The starting design is a 123-residue nanobody directed at a phage tail protein from Escherichia coli, and it sits on that target mainly through CDR3. The structures and binding effects described here all come from computation, with no experimental measurement behind them.

Target sequence: MRVFTCDFKVEANERDSFEKFLARHEGYKSFFWRPPGINRKIRVVCRTWSATEHITYTDFSCQFDEVVI

Starting nanobody: QVQLQESGGGLVQAGGSLRVSCAASGRLSSRYIMAWFRQAPGKEREFLAAMNSGGRTEYGDSVRGRFTISRDYAKNSVDLQLDGLRPEDTAVYYCAATFFGDPAEEEDEYEYWGQGTQVTVSS

Numbering runs sequentially along each chain, without an antibody scheme. In CDR3, Phe99 and Phe100 lie against the target's helical and strand surfaces, Asp102 pairs its backbone with a target strand, and several acidic side chains meet target lysines and arginines. CDR1 adds hydrogen bonds to the target's Lys9, Glu14 and Ser17. Each mutant is built from, and compared with, the working design, meaning the best one so far.

The first mutant is Arg56Tyr, in CDR2, where the arginine rests against the target's Arg34 despite their shared positive charge. Predicted binding is essentially unchanged. Tyrosine keeps the contact without the repulsion, and nanobody Glu109 picks up a salt bridge to target Arg43, but this is not enough to displace the starting design.

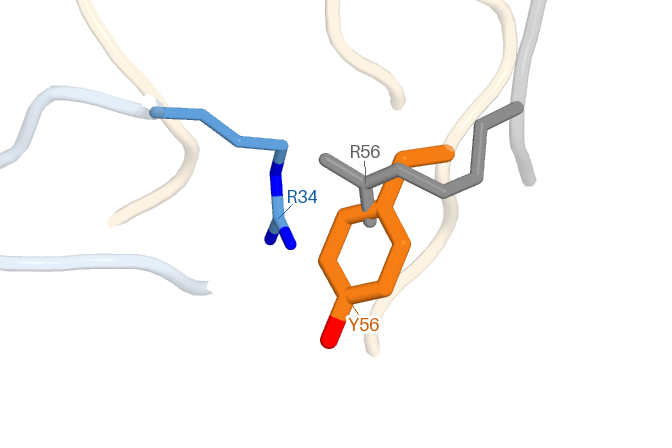
Arg56Tyr beside target Arg34, with the old side chain in gray, the new one in orange and the target in blue. Dashes in these pictures mark polar contacts in a single prediction; only those that persist from model to model count as bonds in the text.

Glu58Pro and Phe100Leu come together. Glu58 only grazes the target's Arg34, whereas Phe100 nestles among its Phe8, Phe18, Phe21, Phe31, Trp33 and Phe64. The pair is predicted to bind far worse, and no reliable pose emerges. Leucine may fill this aromatic pocket poorly, though proline could also distort CDR2.

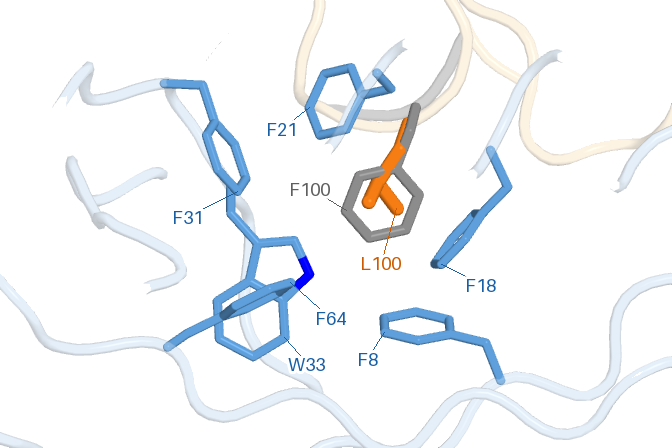
Phe100Leu among target Phe8, Phe18, Phe21, Phe31, Trp33 and Phe64.

Next are Glu111Asn and Tyr112Phe. Glu111 forms salt bridges with Lys20 and Arg24 on the target's helical face, while Tyr112 just brushes Lys20. A large predicted loss follows, with the nanobody's placement left uncertain. Removing the negative charge is the likelier cause, although this mutant cannot separate the changes.

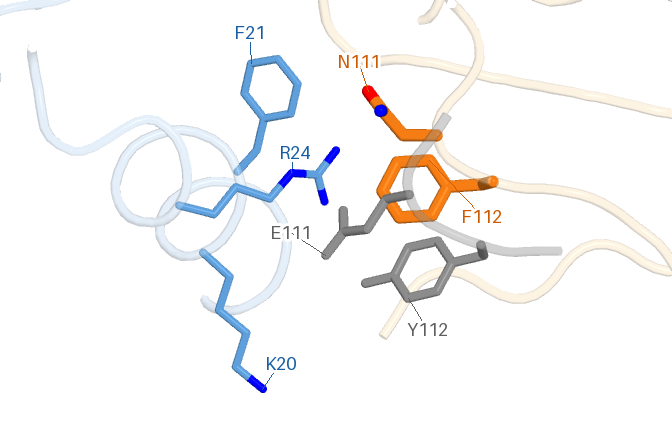
Glu111Asn and Tyr112Phe near target Lys20, Phe21 and Arg24.

Asp102Phe replaces a residue that bonds backbone to backbone with the target's Phe32, leans on Trp33 and Lys41, and makes a salt bridge with Arg34. The change is predicted to impair binding. There is no dependable pose to inspect, but a bulky, neutral ring plausibly suits these basic surroundings less than a compact acid.

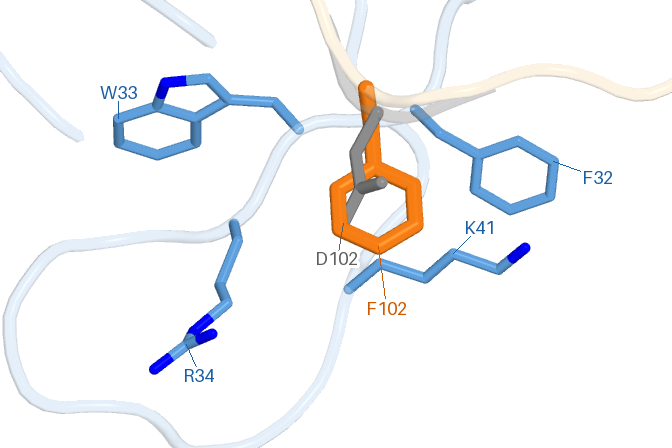
Asp102Phe with target Phe32, Trp33, Arg34 and Lys41.

Phe100Arg and Gly101Arg alter the occupant of the aromatic pocket and its neighbor, which lightly touches the target's Phe32. This mutant is predicted to bind much worse and finds no convincing position. Burying charge among aromatic rings is probably costly, and the target's nearby basic residues may add repulsion.

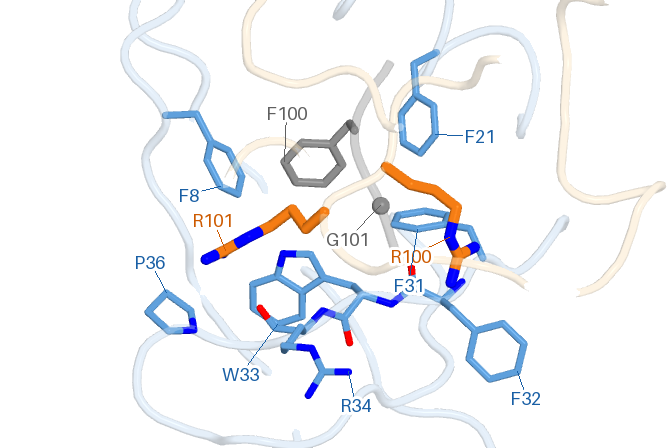
Phe100Arg and Gly101Arg laid onto the earlier design's pose, near target Phe8, Phe21, Phe31, Phe32, Trp33 and Arg34.

Arg56Glu reverses the charge that lies against the target's Arg34. It makes no appreciable difference to predicted binding. The glutamate only skims target Arg34 and Asn39, forming no salt bridge, while the link from nanobody Glu109 to target Arg43 appears again. Charge at position 56 seems to matter little.

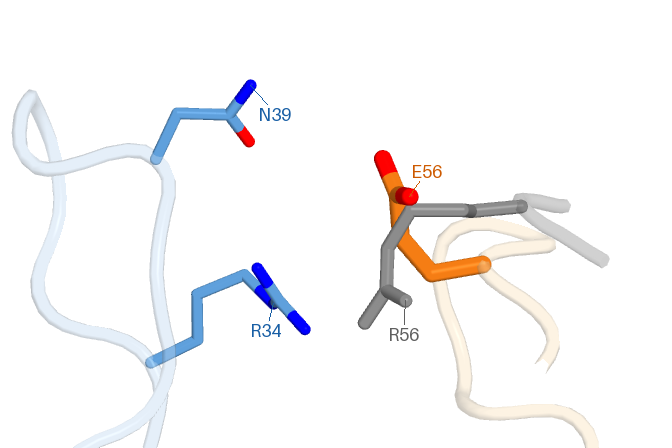
Arg56Glu near target Arg34 and Asn39.

Pro103Thr changes a CDR3 residue whose backbone hydrogen-bonds to the target's Lys41. The result is a large predicted gain, and this mutant becomes the working design. Threonine keeps the backbone bond and adds another hydrogen bond to Lys41, while nanobody Asp102 loses contact with target Trp33. Glu109 again reaches target Arg43, but it did so in neutral mutants too, so the new bond, perhaps with a less constrained backbone, is the better explanation.

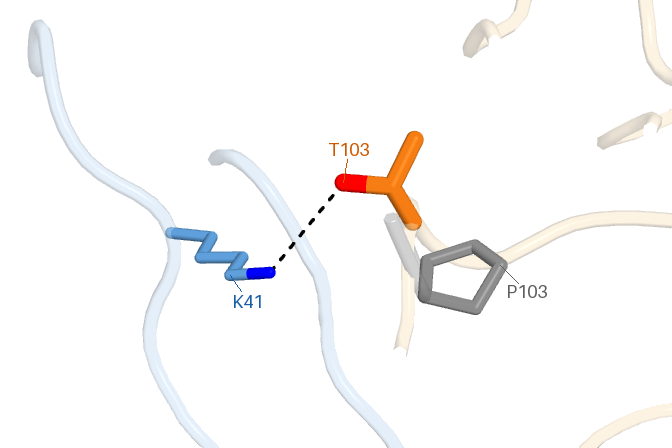
Pro103Thr beside target Lys41.

On this background come Phe99Ile and Glu109Leu. Phe99 lies against the target's Glu14, Ser17 and Phe18; Glu109 has its salt bridge to Arg43 and a backbone hydrogen bond to Arg24. Together they are predicted to impair binding severely. Ile99 retains the same neighbors, and Leu109 keeps the backbone bond and meets target Phe21. However, the salt bridge goes, as do the hydrogen bond Thr103 had added and the contact of Asp102 with target Arg34. The loop may have shifted, and either change could be responsible.

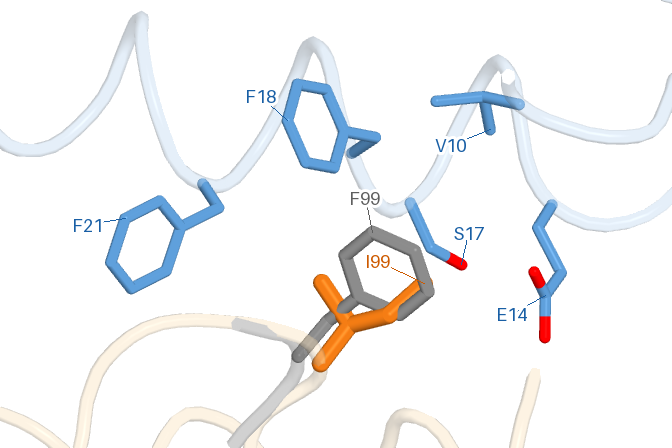
Phe99Ile with target Val10, Glu14, Ser17, Phe18 and Phe21.

Tyr112Phe now appears alone, removing the hydroxyl from a residue that scarcely reaches the target's Lys20. The mutant is predicted to bind about as well as the working design. Phe112 has no persistent target contact, and this tolerance points to Glu111Asn as the cause of the earlier loss, although the background now differs.

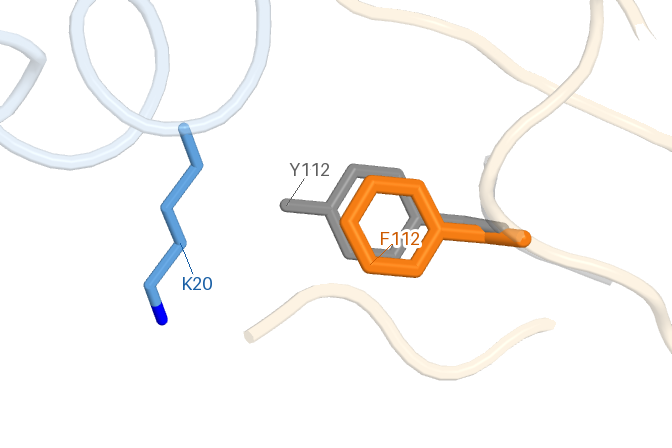
Tyr112Phe near target Lys20.

Arg56Lys exchanges one basic residue for another. In the working design, the arginine touches the target's Arg34 and hydrogen-bonds to Asn39. Predicted binding holds level, so arginine stays. Lysine keeps both interactions, consistent with a permissive position.

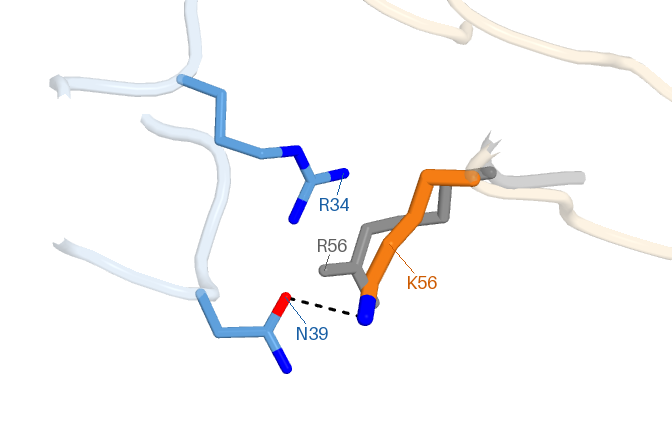
Arg56Lys with target Arg34 and Asn39.

Phe100Ser, on its own, swaps the ring in the target's aromatic pocket for a small polar side chain. The predicted loss is large. Serine reaches only target Phe21, leaving the rest of the pocket untouched. This isolates the contribution of Phe100, which most likely comes from burying a broad hydrophobic surface.

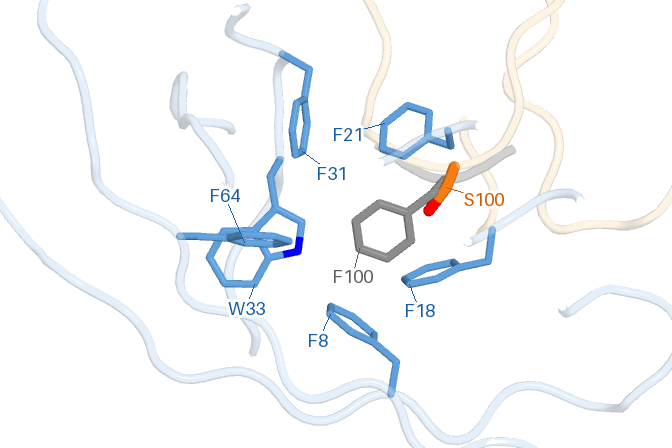
Phe100Ser amid target Phe8, Phe18, Phe21, Phe31, Trp33 and Phe64.

Phe100Pro with Thr103Pro changes both the pocket residue and the threonine bonded to the target's Lys41. This combination is predicted to bind far worse, and its pose cannot be trusted. Both changes probably contribute, since one removes the aromatic ring and the other undoes an earlier gain.

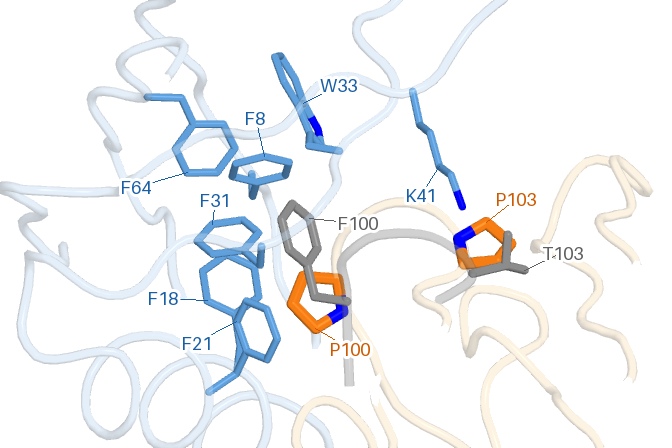
Phe100Pro and Thr103Pro with the target's aromatic cluster, including Phe21 and Trp33, and its Lys41.

Gly101Val puts a branched side chain where glycine makes only glancing contact with the target's Phe21 and Phe32. It is predicted to impair binding. Valine does settle against target Phe21 and Phe31, and the nanobody gains contacts elsewhere, so the contacts do not explain the loss. The loop may need a backbone shape that glycine adopts most easily.

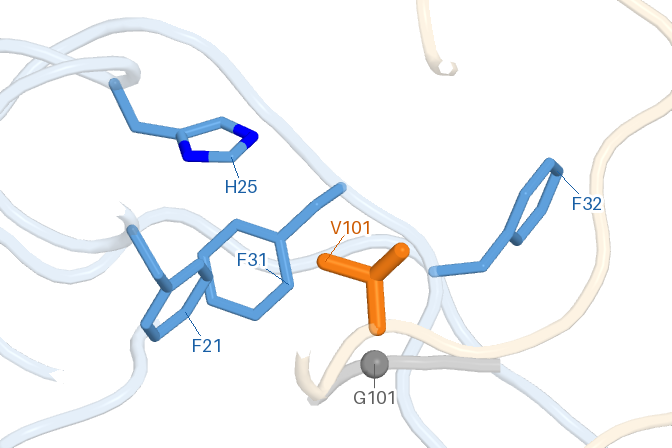
Gly101Val near target Phe21, His25, Phe31 and Phe32.

Gly101Ser places a smaller, polar side chain at that same lightly touching position. This too is predicted to bind worse. Serine meets target Phe21 and some other contacts grow, but Thr103 loses its hydrogen bonds to target Lys41 and Ala104 leaves target Phe32. With valine and serine both disfavored, the likely requirement is glycine's flexibility or lack of bulk.

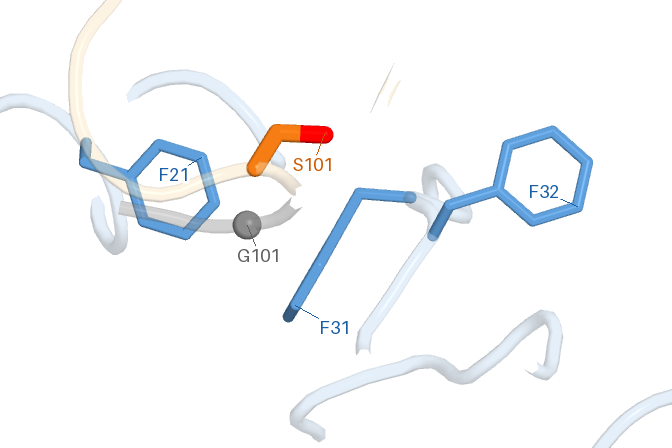
Gly101Ser near target Phe21, Phe31 and Phe32.

Ala104Ser and Glu109Gln follow. Ala104 rests on the target's Phe32, and Glu109 engages Arg43 by charge and Arg24 through its backbone. The pair is predicted to improve binding, and both changes enter the working design. Ser104 stays on Phe32, while Gln109 trades the old partners for a hydrogen bond to the backbone of target Ser30 and contact with Phe31. A neutral amide may fit this spot well, but neither change is tested alone.

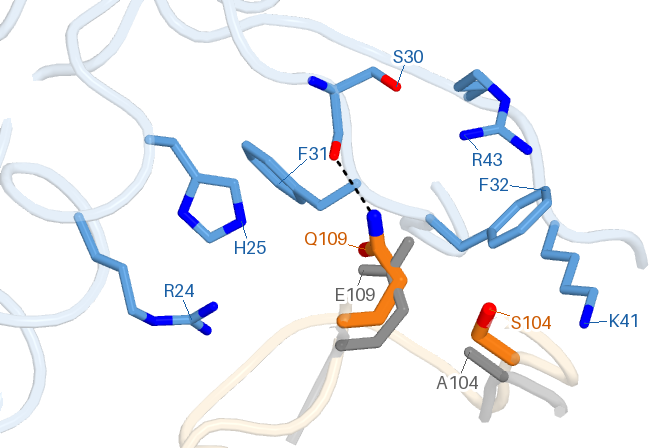
Ala104Ser and Glu109Gln with target Arg24, Ser30, Phe31, Phe32 and Arg43.

In CDR2, Ser53Gly accompanies Arg56Tyr. Ser53 has no lasting contact with the target, while Arg56 still lies by its Arg34 and bonds to Asn39. This mutant is predicted to bind better and takes over as the working design. Gly53 likewise has no stable contact; Tyr56 rests on Arg34, without the like-charge pairing or the Asn39 bond. Because Arg56Tyr alone was neutral in the starting design, the gain may depend on a more flexible CDR2 or on the altered CDR3. The contacts do not settle it.

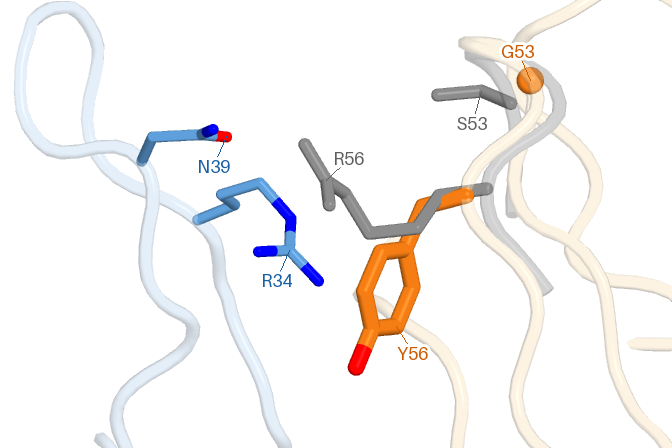
Ser53Gly and Arg56Tyr near target Arg34 and Asn39.

Tyr56His and Asp102Ser both involve the target's Arg34, which touches the tyrosine and forms a salt bridge with the aspartate. They bring a predicted loss. His56 still touches Arg34 and Ser102 keeps the backbone pairing with target Phe32, but the salt bridge disappears. So do a hydrogen bond from Thr103 to target Lys41 and the salt bridge from Glu111 to target Lys20. Given the tolerance seen at position 56, losing the aspartate is the more probable cause.

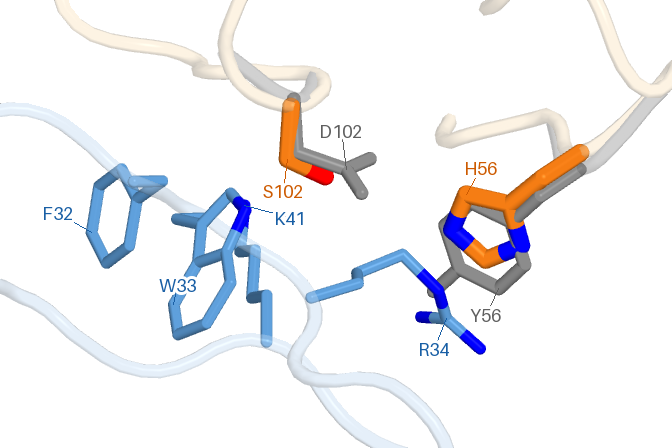
Tyr56His and Asp102Ser with target Phe32, Trp33, Arg34 and Lys41.

The best design overall therefore carries Ser53Gly, Arg56Tyr, Pro103Thr, Ala104Ser and Glu109Gln. It is predicted to bind far better than the starting nanobody, with a confidently modelled interface.

Final nanobody: QVQLQESGGGLVQAGGSLRVSCAASGRLSSRYIMAWFRQAPGKEREFLAAMNGGGYTEYGDSVRGRFTISRDYAKNSVDLQLDGLRPEDTAVYYCAATFFGDTSEEEDQYEYWGQGTQVTVSS

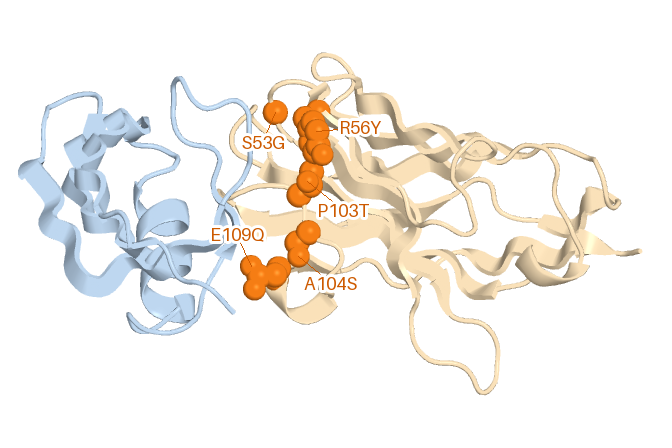
The final complex, with the target in pale blue, the nanobody in pale orange and side chains that differ from the start as orange spheres.

For this target, the predictions favor a CDR3 with an aromatic anchor and polar, often acidic, residues around it. Phenylalanine at nanobody position 100 fills the target's aromatic pocket, and glycine is preferred at 101. Aspartate at 102 combines backbone pairing to target Phe32 with a salt bridge to Arg34. Threonine at 103, hydrogen-bonded to target Lys41, gives the clearest single predicted gain.

Phe99 and Glu111, on the target's helical face, look worth keeping, though each was changed only alongside another residue. Ser104 with Gln109, and Gly53 with Tyr56, are supported as pairs; taken alone, positions 56 and 112 tolerate the substitutions tried. The predictions argue against shrinking or charging the anchor, adding a side chain at 101, restoring proline at 103, or removing the acids that face the target's Arg34, Lys20 and Arg24.